The starting design was a 124-residue nanobody, modelled against a largely helical surface of a phycobilisome protein from Paenibacillus.

Target sequence: MSGQPDIRMYDAIIREVTDGIYEAYPELLDKYGESGKRKCIEDNEHHCRYLETSLALKDDKVFTDYALWLNNLLQQRGMSADHVIDNFERIAAAAQGRMPEEKQIRVAELLQSAIRSLRGDDQQSP

Starting nanobody: QVQLQESGGGLVQAGGSLKLSCTASGLTSRPKVAGWFRQIARKKREFVASISSDGSRINYLDSVKGRFIISRDDAKNTLYLQMNSLKPEDTAVYYCAALIPSPSPSSPTLDLYWGQGTQVTVSS

Structure prediction before any mutation:
Amino acid sequence: MSGQPDIRMYDAIIREVTDGIYEAYPELLDKYGESGKRKCIEDNEHHCRYLETSLALKDDKVFTDYALWLNNLLQQRGMSADHVIDNFERIAAAAQGRMPEEKQIRVAELLQSAIRSLRGDDQQSP
Amino acid sequence: QVQLQESGGGLVQAGGSLKLSCTASGLTSRPKVAGWFRQIARKKREFVASISSDGSRINYLDSVKGRFIISRDDAKNTLYLQMNSLKPEDTAVYYCAALIPSPSPSSPTLDLYWGQGTQVTVSS
């Protein structure tokens, strides 16, 4: 079994996150159609792959580096960190009740660490 | 084609030592993180140890901390696991894993590669 980690356990989470984004921003469907929604699903699959990989290897920097890379990429395309932060907050919320409590806590902590990095808190001196 | 090959498994007395090796071939880029997992009979594969590409981040399963030492030799593309003070509960198939990022400016992927496994058996 080589390649990307299996994230099928996240299918319900990804669906809830995508639905929530489109409920909050219904103009996205009008503007970008079904292909935009499919891309939102794909983006969340990437988030979940990095999250699961970071957890499996017990190396938080795998995910937090991904979050900073993603933010830099999106800013070069004119998008703010607020969209990534909202997305990660939705993942943390959707994970509640959908995984063992210990794992849900680790997922939430990792997502919060990434959100702090996106808000610039990681540039503060210790 | 990325391939990971473990070696160094075998039978050892409790209290003894083994050193596992994992040699990588076909690497497209330097692994971001590499590590060891093990599968104890009838249990899920569990994390044992990991090391980042520059060696600055090393993590261990609590039950092996202080007994196992992960290390790497970049010149040989080889990952090691020195296992000391072995206990019967360390009996498992040990798997090498490497996280190799695919470069993508718009949609990066992470590929987690696995070796075939090597049996470690610790007798009382």

Numbering runs sequentially along each chain, without an antibody scheme. All structures were computed, so every effect on binding is a prediction rather than a measurement.

The binder's V33, F37, F47, S50 and N59 gathered around target residues 56–59, where a helix gives way to a loop. Nearby, binder R57 formed a salt bridge with target D59, and binder K32 another with target D65. In CDR3, L99 lay against target T53, L57 and V62, while P108 and L110 reached an aromatic patch formed by target Y50, Y66 and W69.

## Round 1: L110F/L112Q

Bearing L110F/L112Q, the binder was predicted to bind less strongly than the start. F110 gained a backbone hydrogen bond to target Y50 but lost leucine's packing against target T53. Q112 reached target P5 and T53, giving up a backbone pairing with target G3. The new contacts apparently did not repay the losses.

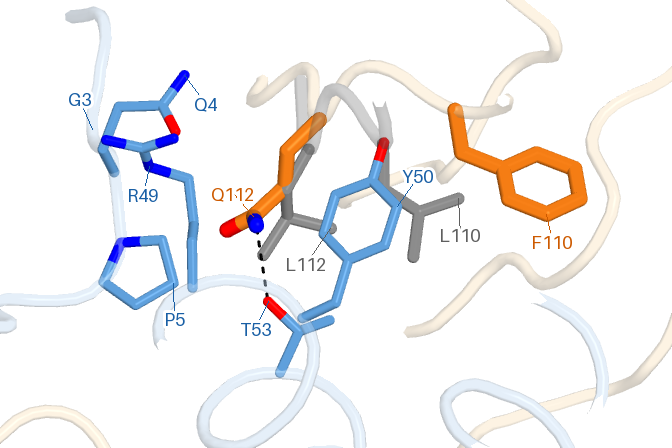
L110F/L112Q near target G3, P5, Y50 and T53, with the old binder overlaid on the new pose, old side chains gray, new ones orange and target residues blue. These views use one predicted model apiece and draw its polar contacts as dashes; a bond that most other predictions lack is treated as absent in the text.

## Round 2: K32R/P105G

K32R/P105G appeared inconsequential for predicted binding and was not kept. Although still positive, R32 lost lysine's contacts with target V62 and D65. Position 105 made no lasting contact either way, while binder S107 settled against target W69. Either the salt bridge mattered little or something offset its loss.

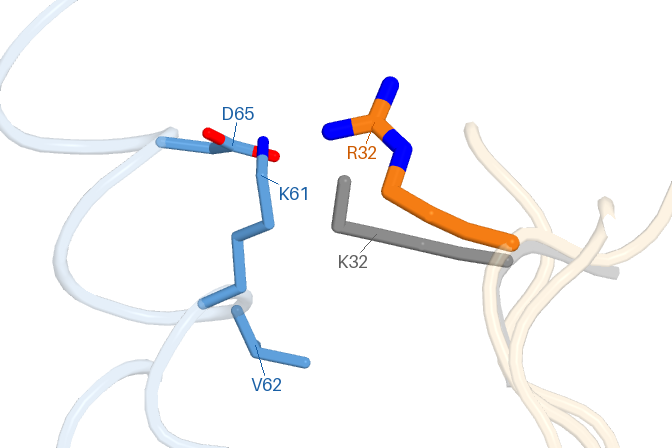
K32R beside target K61, V62 and D65.

## Round 3: R57A/S106A

The computed affinity conferred by R57A/S106A trailed far behind that of the working design, still the starting sequence. The variant could not be placed reliably on the target. Since S106 had made no stable contact, removal of the arginine that paired with target D59 was the likelier cause.

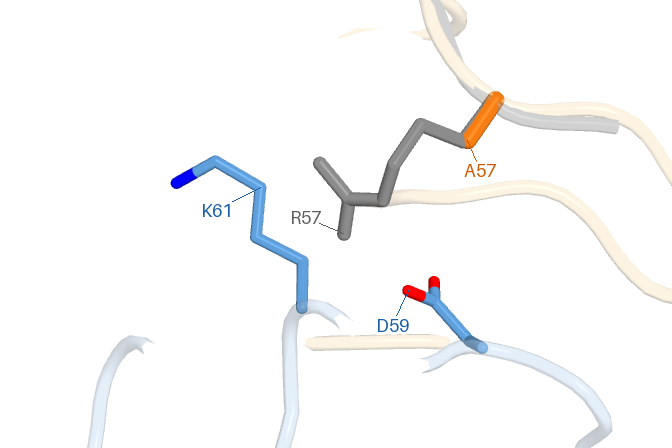
R57A near target D59 and K61, with the variant overlaid on the earlier pose.

## Round 4: S106L/L112F

The S106L/L112F changes hurt predicted binding. Position 106, previously free, now grazed target K39 and R77. F112 kept the backbone bond to target G3 and added packing against target L57. These contacts did not explain the decline.

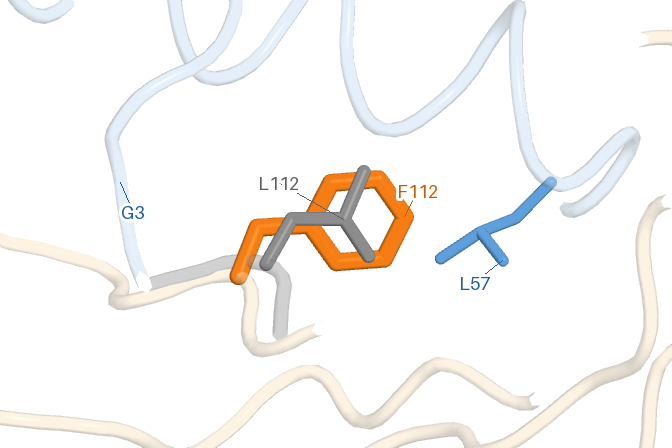
L112F with target G3 and L57.

## Round 5: P103L/T109D

Swapped into the working design, P103L/T109D boosted predicted binding, and both changes were carried forward. Where proline had made no lasting contact, L103 rested against target Y50, Y66 and W69, a natural setting for a branched hydrophobic side chain. T109 had only brushed target H46 and Y50, whereas D109 made a backbone hydrogen bond to that tyrosine. Binder P108 and L110 also gained contacts with target H46 and R49, respectively. Fuller coverage of the aromatic patch plausibly helped, though neither change was tested alone.

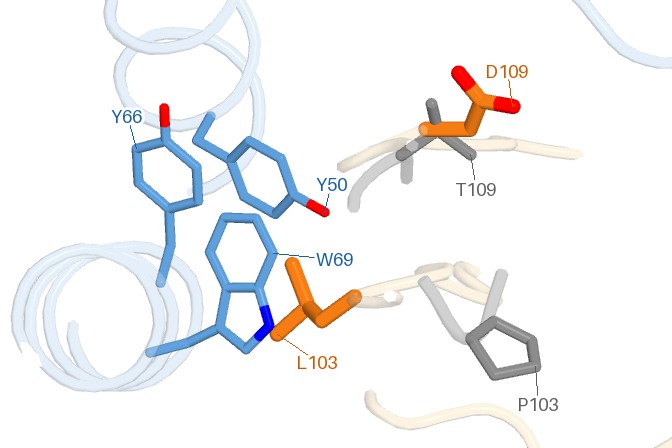
P103L/T109D with target Y50, Y66 and W69, the old binder overlaid on the new pose.

## Round 6: L103F/P108D

Binding was modelled for L103F/P108D, which weakened it relative to the new working design. F103 lost hold of the aromatic patch. P108 had packed against target H46 and W69 and bonded through the backbone to target Y50, but D108 made only a backbone bond to target H46. Replacing a rigid, nonpolar proline with a charge may have unsettled the loop.

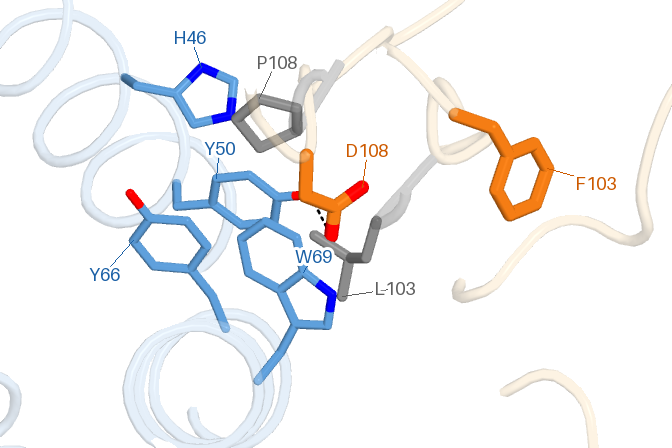
L103F/P108D near target H46, Y50, Y66 and W69.

## Round 7: V33I/L103F

With V33I/L103F, the binder was expected to bind less strongly. I33 touched target L57 and D59, as valine had. F103 kept leucine's aromatic partners and added a backbone bond to target W69. The contacts offered no clear explanation, although either larger side chain may have fitted less comfortably.

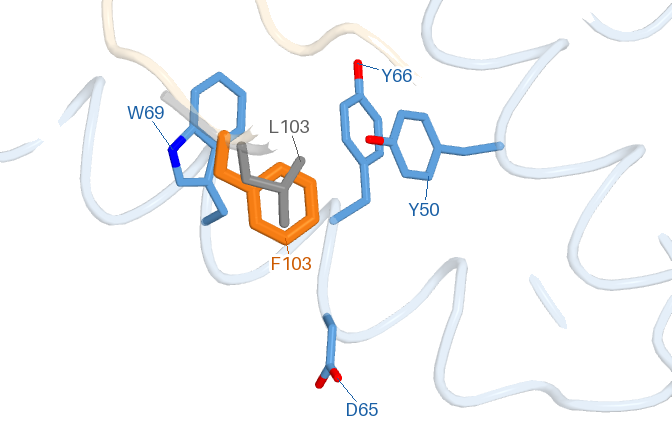
L103F with target Y50, D65, Y66 and W69.

## Round 8: P105S/D111N

P105S/D111N appeared beneficial to predicted binding and joined the working design. P105 had skimmed target L73 and R77, and S105 skimmed only the former. Position 111 had no persistent contact before or after. The visible gain was a backbone hydrogen bond from binder S104 to target W69. Removing proline may have let its neighbour turn toward the target, though the loss of a negative charge could also have contributed.

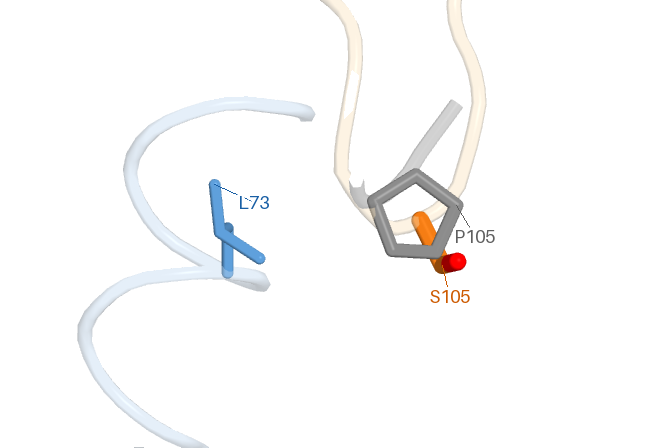
P105S beside target L73.

## Round 9: K32S/L103F

The predicted affinity with K32S/L103F fell below that of the working design. The short, neutral S32 lost the packing against target V62 and the salt bridge to target D65, while F103 met the same aromatic residues as leucine. Because that bridge had vanished without net cost in round 2, and F103 had repeatedly accompanied declines, serine could not simply be blamed.

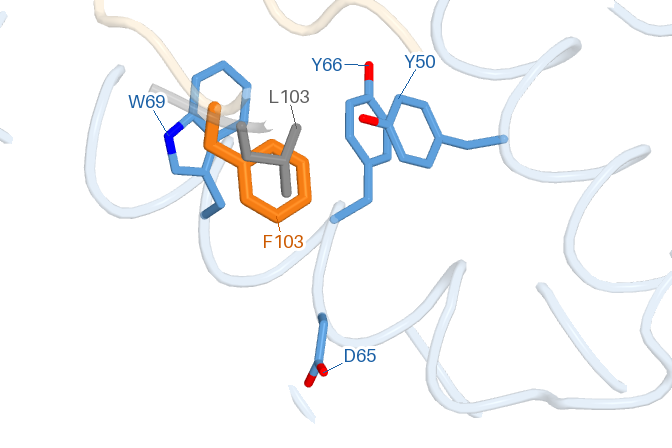
L103F among target Y50, D65, Y66 and W69.

## Round 10: L103H/L112F

The L103H/L112F changes hurt modelled binding. H103 left the aromatic patch, and binder S104 lost its bond to target W69. F112 again kept its bond to target G3 and reached target L57. The more polar histidine probably suited the patch poorly, although F112 had also featured in an earlier decline.

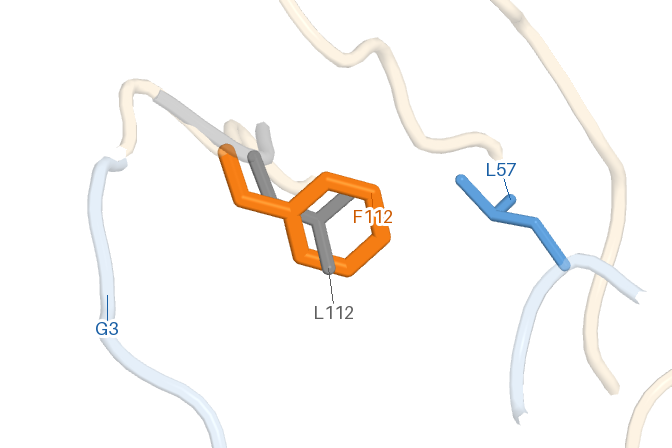
L112F near target G3 and L57.

## Round 11: R57E/P108S

Introduced into the working design, R57E/P108S severely impaired predicted binding. No dependable binding arrangement emerged. Glutamate put a negative charge where arginine had paired with target D59, and serine removed the proline ring that had rested on target H46 and W69. Either could have mattered, but the parallel with round 3 pointed to binder position 57.

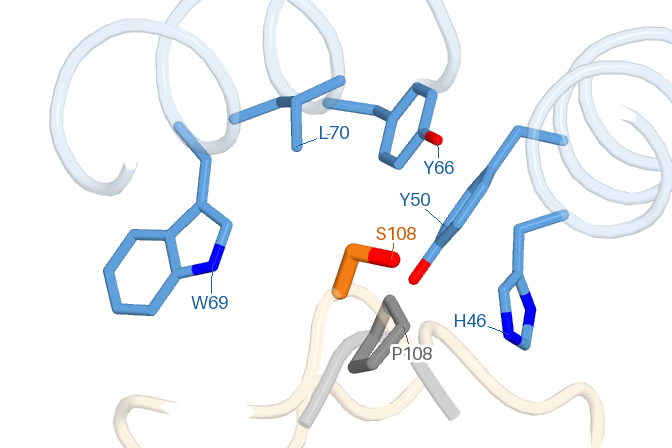
P108S with target H46, Y50, Y66, W69 and L70.

## Round 12: S53K/P101N

Binding was computed for S53K/P101N, which strengthened it, and both changes were kept. Binder position 53 made no sustained contact as serine or lysine. Unlike the proline before it, N101 packed against target Y50 and hydrogen-bonded to it, as suits an amide beside a tyrosine. Binder L103 gained a backbone bond to target W69, and binder P108 reached target Y66. These gains suggested a better-seated CDR3, even as binder R57 came close to the like-charged target K61.

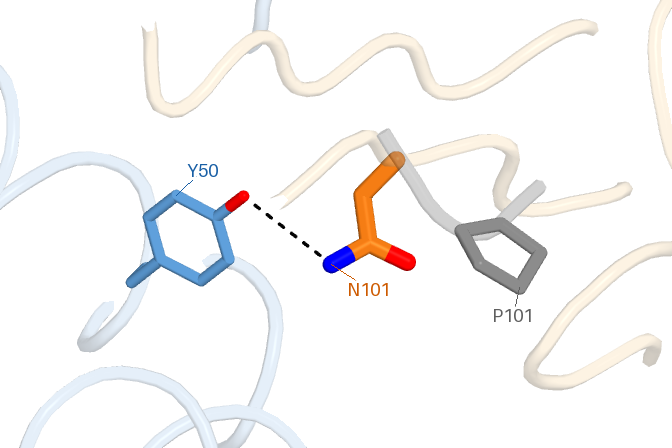
P101N beside target Y50.

## Round 13: I100L/S107G

Bearing I100L/S107G, the binder had essentially unchanged predicted affinity, and the working design stood. Position 100 remained uninvolved, while G107 newly grazed target W69. Binder L103 and S104 lost their backbone bonds to that tryptophan, and binder P108 traded its bond to target Y50 for packing. Those particular bonds therefore seemed dispensable.

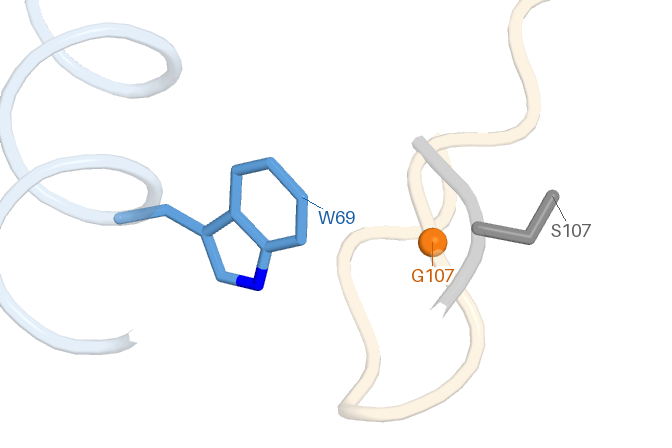
S107G near target W69.

## Round 14: S104N/L110K

S104N/L110K appeared detrimental to computed binding. L110 had nestled against target P5, Y50 and T53, but K110 found no stable partner, and N104 only brushed target W69 where serine had bonded. Binder N101 lost its packing and D109 its backbone bond with target Y50, although binder N111 gained a bond there. A charge was probably a poor substitute for leucine's nonpolar surface.

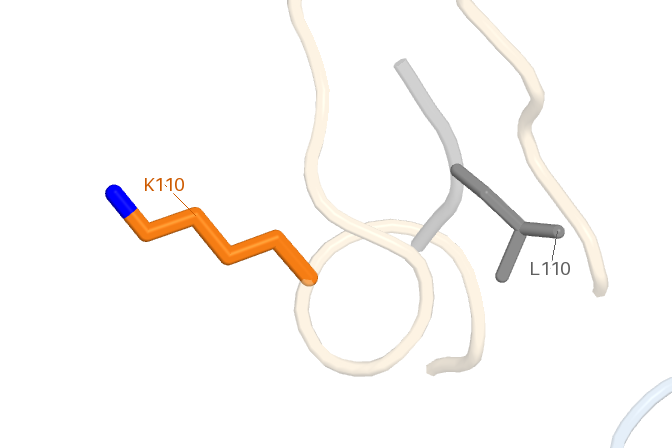
L110K, with the old binder overlaid on the new pose and no target residue near enough to draw.

## Round 15: S29Y/S102R

The modelled affinity conferred by S29Y/S102R roughly equalled that of the working design, and neither change was kept. Position 29 stayed out of contact, and R102 lost only serine's glancing touch on target Y50. Binder R57 no longer sat close to target K61, without evident benefit.

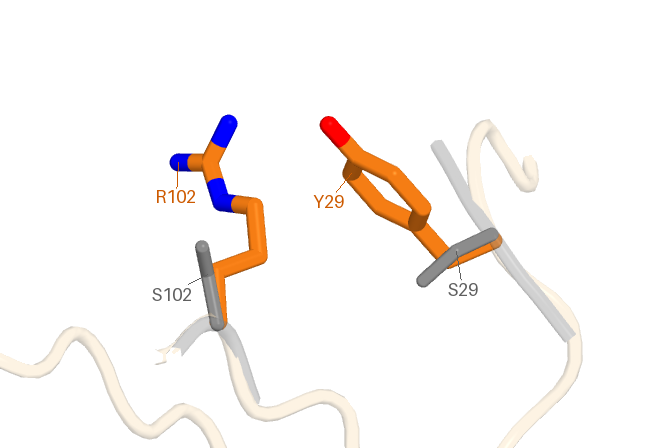
S29Y/S102R, with no target residue near enough to draw.

## The resulting design

The best design was that of round 12, carrying S53K/P101N/P103L/P105S/T109D/D111N. It was predicted to bind far better than the start, with a confidently modelled interface.

Final sequence: QVQLQESGGGLVQAGGSLKLSCTASGLTSRPKVAGWFRQIARKKREFVASISKDGSRINYLDSVKGRFIISRDDAKNTLYLQMNSLKPEDTAVYYCAALINSLSSSSPDLNLYWGQGTQVTVSS

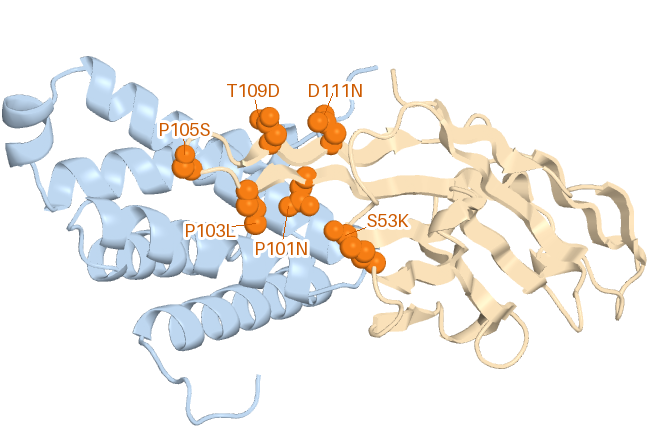
The final complex, with the target pale blue, the binder pale orange and the changed side chains as orange spheres.

Because changes came in pairs, preferences at single positions remained inferences. Around the target's 56–59 segment, the predictions favored arginine at binder position 57, opposite target D59, as both variants lacking it fared far worse. Hydrophobic binder V33, F37, F47 and L99 surrounded target L57, while binder S50 and N59 bonded to the target backbone. The case for binder K32 was less certain.

At the target's aromatic patch, the predictions favored a CDR3 with leucines at 103 and 110, proline at 108, a hydrogen-bonding asparagine at 101, and backbone contacts supported by a loop carrying S105 and D109. They disfavored variants with phenylalanine at binder positions 103, 110 or 112, histidine at 103, or a charge at 108 or 110. The preferred binder kept its salt bridge to target D59 and covered the target's aromatic rings with moderately sized aliphatic side chains.